# Mutating a nanobody against an FtsK gamma domain

The target is an FtsK gamma domain-containing protein from Pseudomonadota.

Target sequence: MNDPLYDRAVEVVISTRRASISAVQRHLHIGYNRAARLIEQMEKTGLVSSMGANGNRQVLLPDQSEK

Starting nanobody, numbered sequentially along the chain: QVQLVETGGGLVQPGGSLRLSCTASGFTLSSAYARWVRQAPGKGLEWLSGINPGGGSTTYADSVKGRFTISRDNAKNTLYLQMNSLQPDDTAVYFCAALLKRSDPRTPRSSFWDYWGQGTQVTVSS

All structures and binding outcomes here are computed predictions, not measurements.

## Candidate 1: Leu99→Phe

Leu99, in the nanobody's CDR3, rests against target Leu47 and Leu61. Swapped into the starting design, Leu99→Phe greatly boosts predicted binding, and this candidate becomes the parent sequence. The ring keeps both leucine contacts and also reaches Val10 and Ile14 on a target helix, probably filling this hydrophobic patch more completely.

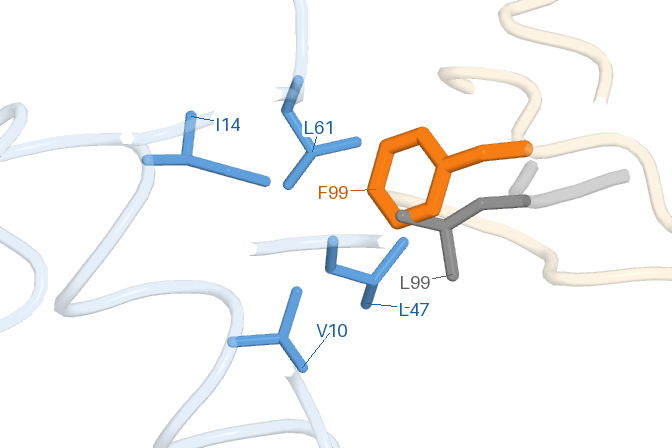
Leu99→Phe, with the old side chain gray, the new one orange, and target Val10, Ile14, Leu47 and Leu61 blue. Throughout, dashed lines are the polar contacts of just the one model drawn; the text goes by what most predictions agree on, which may be fewer bonds.

## Candidate 2: Phe99→Tyr

This mutation adds a hydroxyl to the ring lying among those four target residues. With Phe99→Tyr applied, predicted binding is reduced. Tyrosine loses target Ile14, and nanobody Phe112 loses target Val10. A polar tip seems poorly suited to such greasy surroundings.

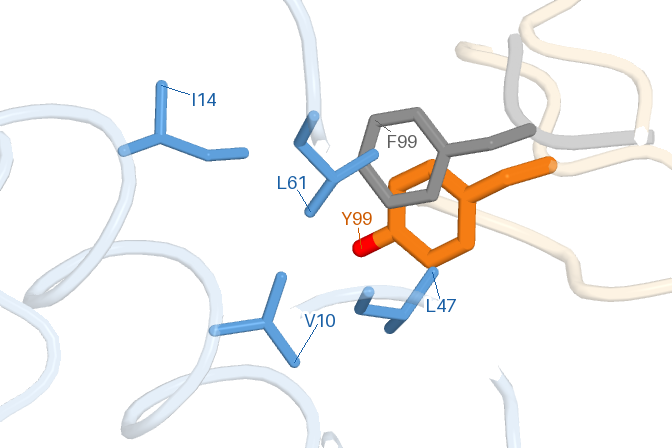
Phe99→Tyr beside target Val10, Ile14, Leu47 and Leu61.

## Candidate 3: Arg35→Asn

Arg35, in CDR1, hydrogen-bonds to the backbone of target Thr45 at the end of a helix. The Arg35→Asn variant is predicted to associate far less readily than the parent sequence. No reliable bound arrangement emerges, so its contacts are unknown, but asparagine is plausibly too short to reach that backbone.

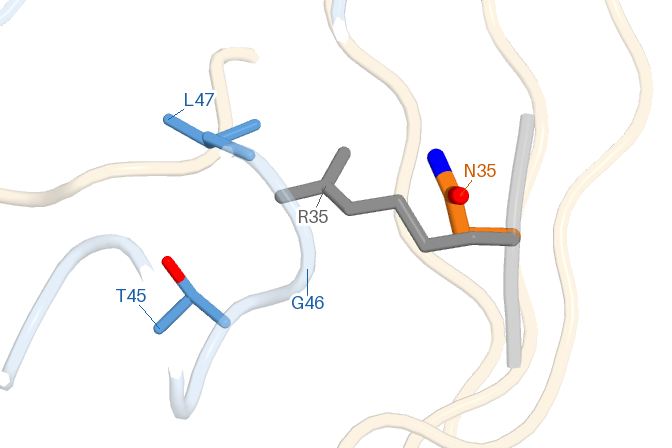
Arg35→Asn laid onto the parent's pose, near target Thr45, Gly46 and Leu47.

## Candidate 4: Arg35→Leu and Ser111→Ala

In the parent sequence, Arg35 bonds to target Thr45, while CDR3 Ser111 only grazes target Glu11. What the pair does, basically, is sharply reduce predicted binding. The nanobody cannot be placed with confidence. Leucine's side chain cannot hydrogen-bond, making it the likelier cause, though the two mutations are not separated.

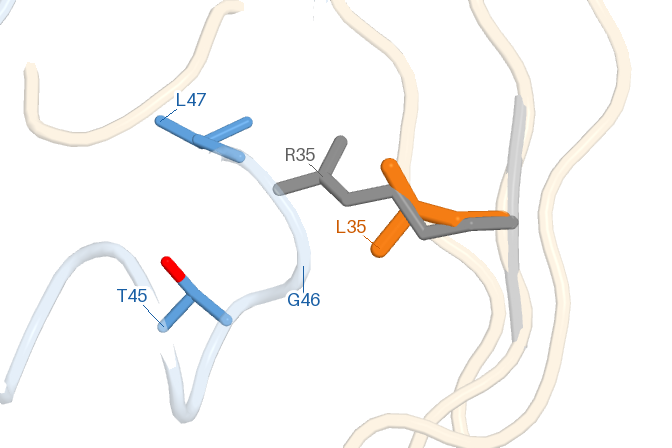
Arg35→Leu laid onto the parent's pose, near target Thr45, Gly46 and Leu47.

## Candidate 5: Arg35→His

Here an imidazole replaces the arginine that bonds to target Thr45. Swapped into the parent sequence, Arg35→His severely impairs predicted binding and leaves the docking uncertain. Histidine can donate a hydrogen bond, but it is shorter and mostly neutral, so reach or charge may matter too.

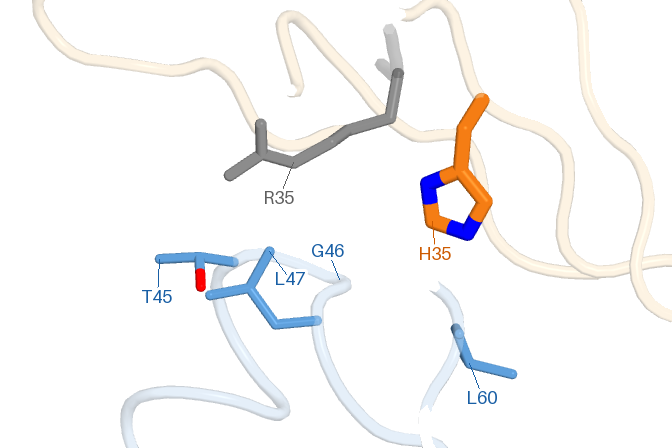
Arg35→His with target Thr45, Gly46, Leu47 and Leu60.

## Candidate 6: Asn52→Arg

Asn52, in CDR2, just brushes target Leu60 and Pro62. With Asn52→Arg applied, predicted binding is enhanced, and the mutation joins Phe99 in the parent sequence. Arginine hydrogen-bonds to the target backbone at Leu60 and Leu61 and forms a salt bridge with Glu66. These gains apparently outweigh the cost of approaching the target's positively charged Arg17.

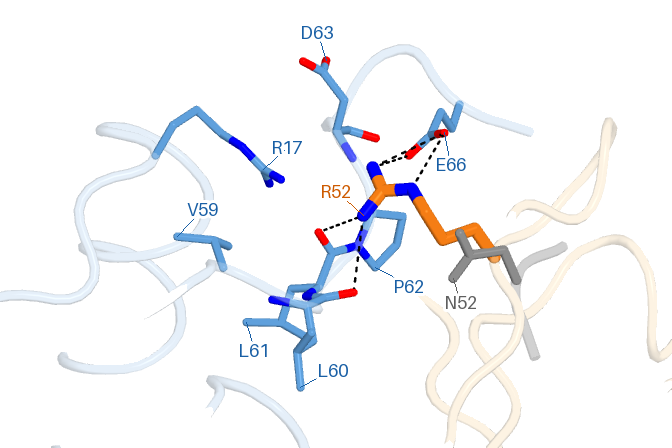
Asn52→Arg among target Arg17, Leu60, Leu61, Pro62 and Glu66.

## Candidate 7: Gly54→Arg and Phe99→Tyr

CDR2 Gly54 scarcely meets target Lys67, and Phe99 now sits against target Val10, Ile14 and Leu61. The double variant is expected to associate less readily than the parent sequence. Tyr99 keeps those three contacts and Arg54 leans on target Lys67, but Arg52 loses its salt bridge. That loss may contribute, although tyrosine was already unfavorable alone.

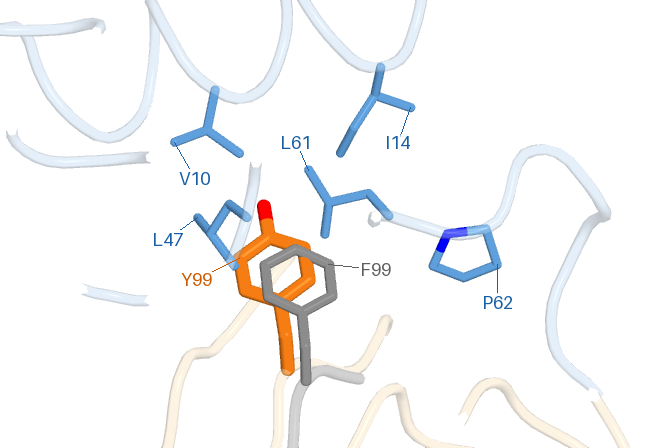
Phe99→Tyr with target Val10, Ile14, Leu47, Leu61 and Pro62.

## Candidate 8: Arg35→Trp

An indole takes the place of the arginine bonded to target Thr45. What Arg35→Trp does is cut predicted binding steeply, leaving no trustworthy model of the complex. Bulk seems no substitute for a flexible, charged hydrogen-bond donor.

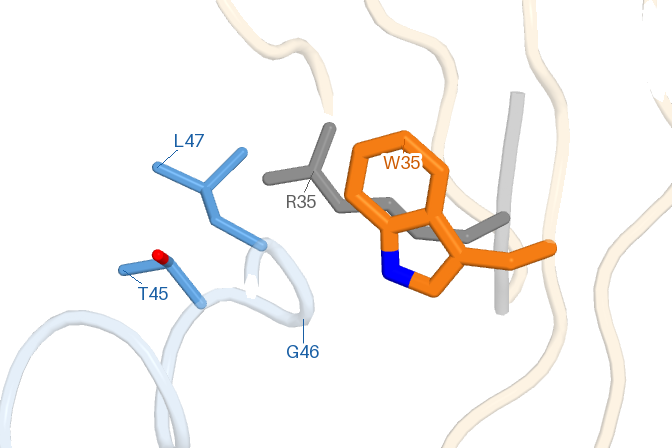
Arg35→Trp near target Thr45, Gly46 and Leu47.

## Candidate 9: Tyr33→Thr

Tyr33, in CDR1, hydrogen-bonds to the backbone of target Gly46 and lies across Gly46, Leu47, Leu60 and Pro62. Swapped into the parent sequence, Tyr33→Thr greatly impairs predicted binding. Threonine holds only target Leu60, through packing and a backbone hydrogen bond, while Arg52 trades its two backbone bonds for one to target Val59. The small side chain probably cannot span both target loops.

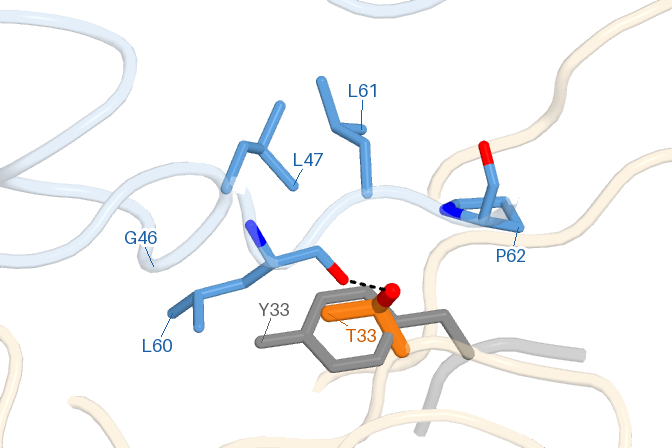
Tyr33→Thr with target Gly46, Leu47, Leu60 and Pro62.

## Candidate 10: Arg35→Asn

Asparagine again replaces the arginine bonded to target Thr45, this time with Arg52 present. With Arg35→Asn applied, predicted binding is much reduced, and no dependable pose emerges. The added CDR2 contacts apparently cannot compensate for losing Arg35.

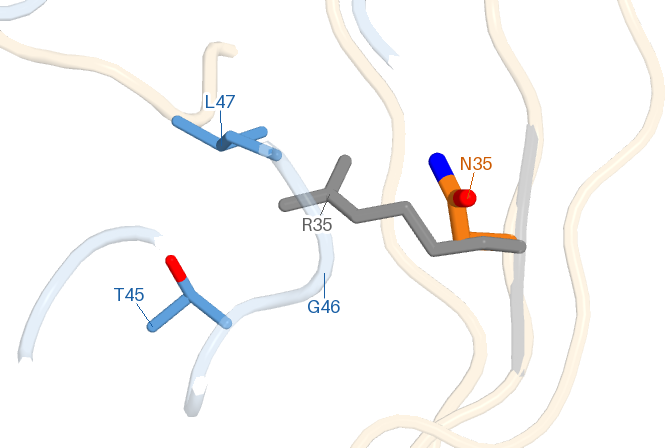
Arg35→Asn superimposed on the parent's pose, beside target Thr45, Gly46 and Leu47.

## Candidate 11: Tyr33→Leu

An aliphatic side chain replaces the ring that bridges the target's Gly46 and Leu60 loops. The Tyr33→Leu variant is predicted to associate less readily than the parent sequence. Leucine still touches target Leu47, Leu60 and Pro62, so the likely cost is the lost packing and hydrogen bond at Gly46.

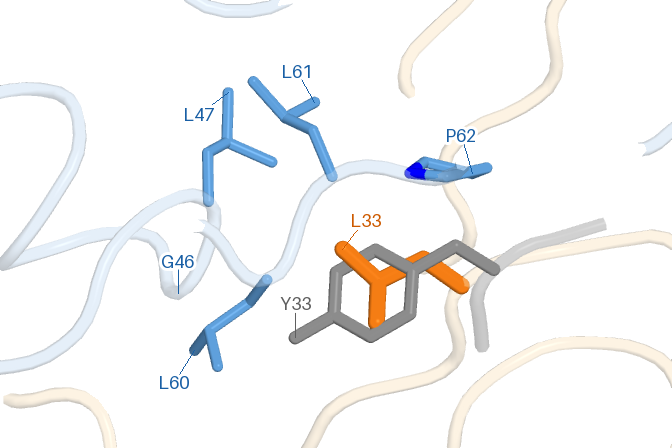
Tyr33→Leu beside target Gly46, Leu47, Leu60 and Pro62.

## Candidate 12: Tyr33→Ile

The same tyrosine, with its bond to target Gly46, gives way to leucine's beta-branched isomer. What Tyr33→Ile does, basically, is reduce predicted binding by a wide margin. Isoleucine reaches only target Leu61 and Pro62, and nanobody Pro53 and Thr59 lose their contacts with that loop. Since threonine also fares worse than leucine, branching near the backbone may fit poorly here.

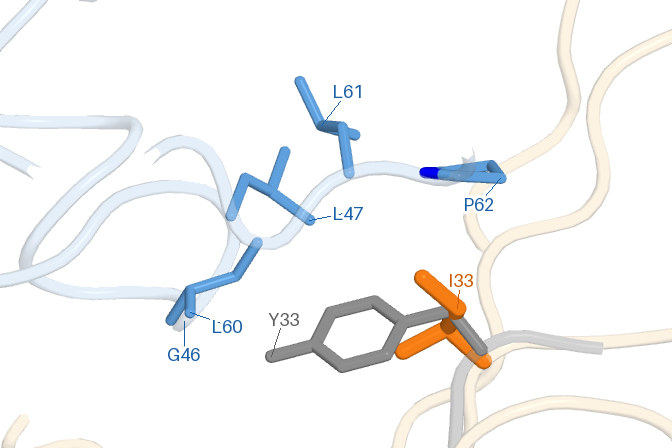
Tyr33→Ile near target Gly46, Leu47, Leu60, Leu61 and Pro62.

## Candidate 13: Arg52→Met

Arg52 bonds to the target backbone at Leu60 and Leu61 and pairs with Glu66, close to target Arg17. Swapped into the parent sequence, Arg52→Met impairs predicted binding. Methionine merely rests on target Pro62. It is long and avoids the charge repulsion, which suggests that arginine's advantage lies in its polar bonds.

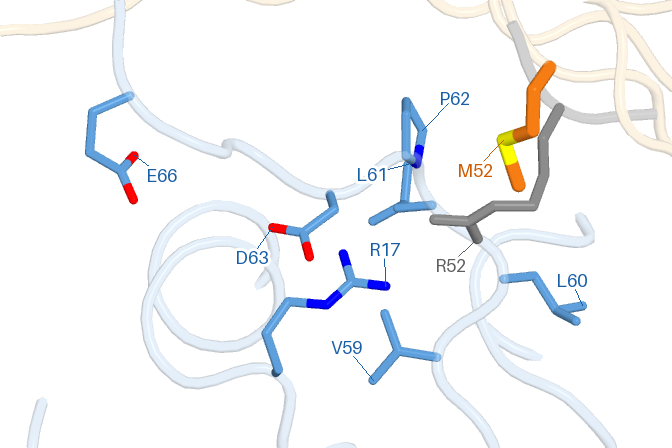
Arg52→Met among target Arg17, Leu60, Leu61, Pro62 and Glu66.

## Candidate 14: Phe99→His

Phe99 contacts target Val10, Ile14 and Leu61. With Phe99→His applied, binding is expected to weaken. Of the three, histidine retains only Leu61. Its ring is probably too small and polar to engage the helix's hydrophobic face.

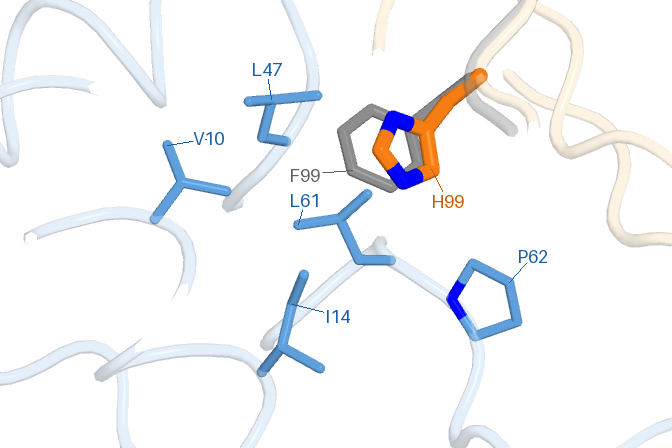
Phe99→His beside target Val10, Ile14, Leu47 and Leu61.

## Candidate 15: Phe99→Met

A flexible, nonpolar chain replaces the ring against target Val10, Ile14 and Leu61. The Phe99→Met variant is predicted to associate less readily than the parent sequence. Like the original leucine, methionine touches target Leu47 and Leu61 but misses the helix, so shape seems to matter alongside hydrophobicity.

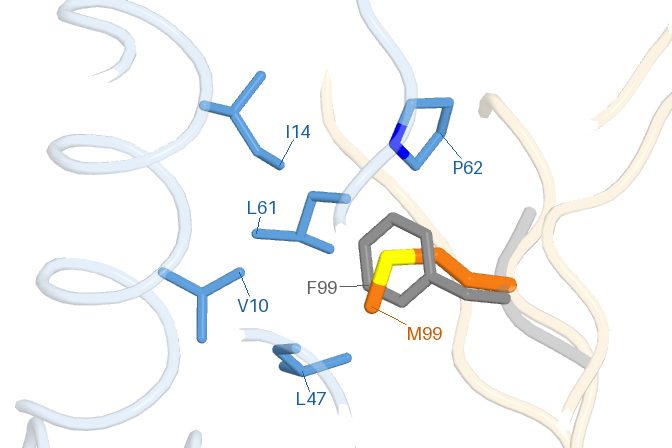
Phe99→Met with target Val10, Ile14, Leu47 and Leu61.

## Candidate 16: Tyr33→Trp and Lys101→Asn

Tyr33 bonds to target Gly46 and covers Leu47, Leu60 and Pro62, while CDR3 Lys101 hardly reaches target Gln64. What these mutations do together is boost predicted binding, and both enter the parent sequence.

Trp33 keeps the hydrogen bond and lies along target Leu60, Leu61 and Pro62. Asn101 bonds to the target backbone at Pro62 and Asp63 and rests against Gln64. Elsewhere, nanobody Arg109 regains a salt bridge with target Glu11. A closer grip on the loop around target Pro62 is a plausible explanation, but neither mutation can take the credit alone.

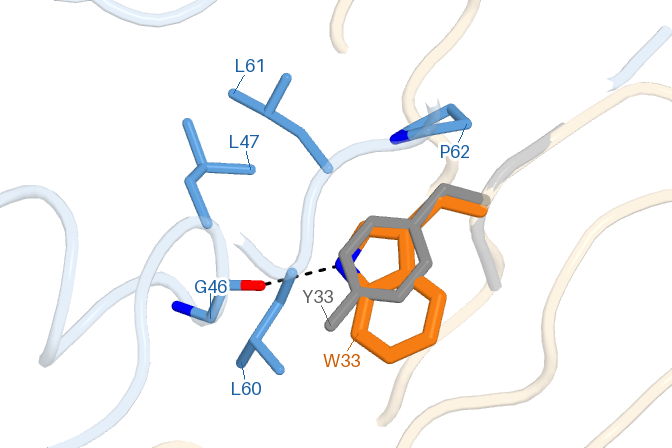
Tyr33→Trp with target Gly46, Leu47, Leu60, Leu61 and Pro62.

## Candidate 17: Pro53→Asp and Phe112→Asn

CDR2 Pro53 touches target Pro62 and Glu66, and CDR3 Phe112 covers Asp7, Val10, Glu11 and Ile14 on the target helix. Swapped into the parent sequence, the pair severely impairs predicted binding.

Asn112 only skims target Asp7, Asp53 keeps just target Pro62, and Arg52 loses its hydrogen bond and salt bridge. New polar contacts from nanobody Arg102 and Ser103 do not make up the difference. Uncovering the helix, placing an acid near target Glu66, or both could be responsible.

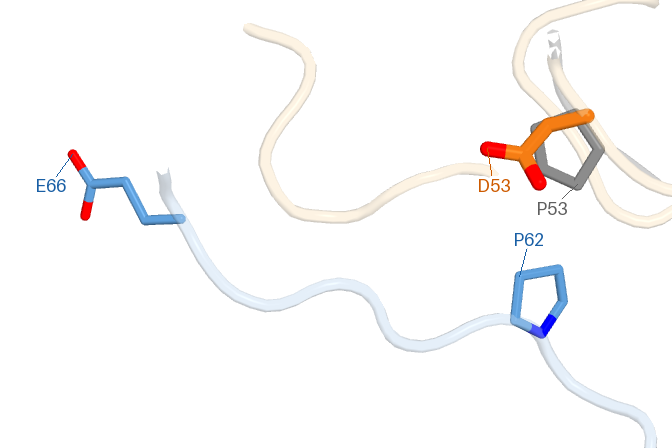
Pro53→Asp beside target Pro62 and Glu66.

## Candidate 18: Asn101→Lys and Ser103→Arg

Asn101 bonds to the backbone of target Pro62 and Asp63, while Ser103, also in CDR3, lightly touches target Gln64. With both mutations applied, predicted binding is greatly reduced. Lys101 loses both bonds, and Arg103 finds no stable partner on the target. This fits a useful role for Asn101, though Arg103 may carry its own penalty.

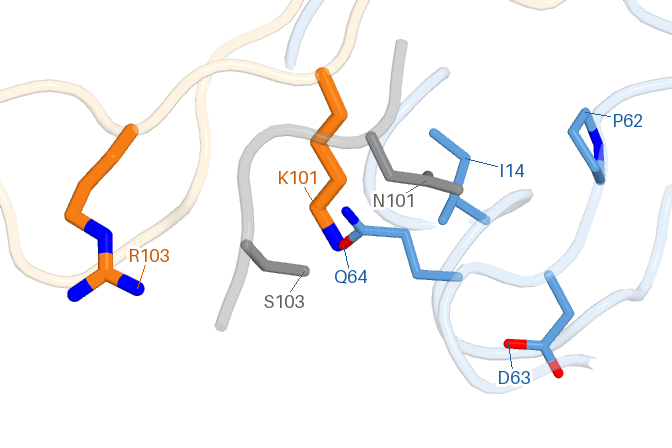
Asn101→Lys and Ser103→Arg near target Ile14, Pro62, Asp63 and Gln64.

## What this target wants from a binder

The best design is candidate 16, which carries Tyr33→Trp, Asn52→Arg, Leu99→Phe and Lys101→Asn. It is predicted to bind far better than the starting nanobody, and its interface is modelled with confidence.

Final sequence: QVQLVETGGGLVQPGGSLRLSCTASGFTLSSAWARWVRQAPGKGLEWLSGIRPGGGSTTYADSVKGRFTISRDNAKNTLYLQMNSLQPDDTAVYFCAAFLNRSDPRTPRSSFWDYWGQGTQVTVSS

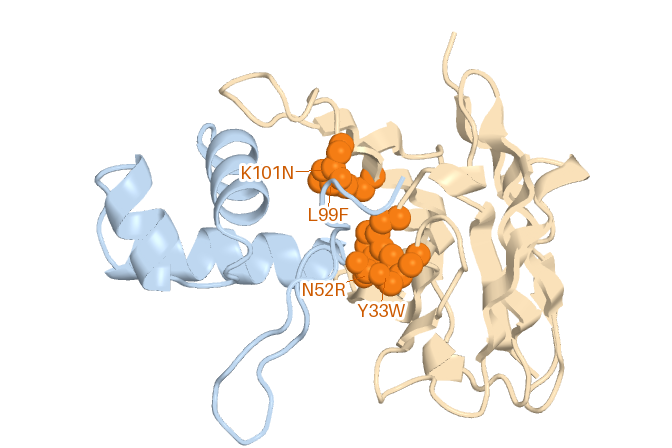
The final complex, with the target pale blue, the nanobody pale orange and the mutated side chains as orange spheres.

The predictions favor an aromatic core. Nanobody Phe99 links the target's helical Val10 and Ile14 to Leu47, Leu61 and Pro62, and Phe112 covers the same helix. Position 33 does best with a large ring that can also hydrogen-bond to target Gly46.

Around that core, they favor side chains that bond to the target's backbone. Nanobody Arg35 holds target Thr45, and every candidate replacing it fares far worse. Arg52 engages the backbone of target Leu60 and the charge of Glu66. Asn101 reaches target Pro62 and Asp63, although it, like Trp33 and Phe112, is never tested in isolation.

The changes to avoid, on these predictions, are replacing Arg35, putting nonaromatic and especially beta-branched residues at 33, using polar rings or flexible chains at 99, and giving up the charged donor at 52. The paired mutations that strip away the contacts of Phe112 or Asn101 are also strongly disfavored.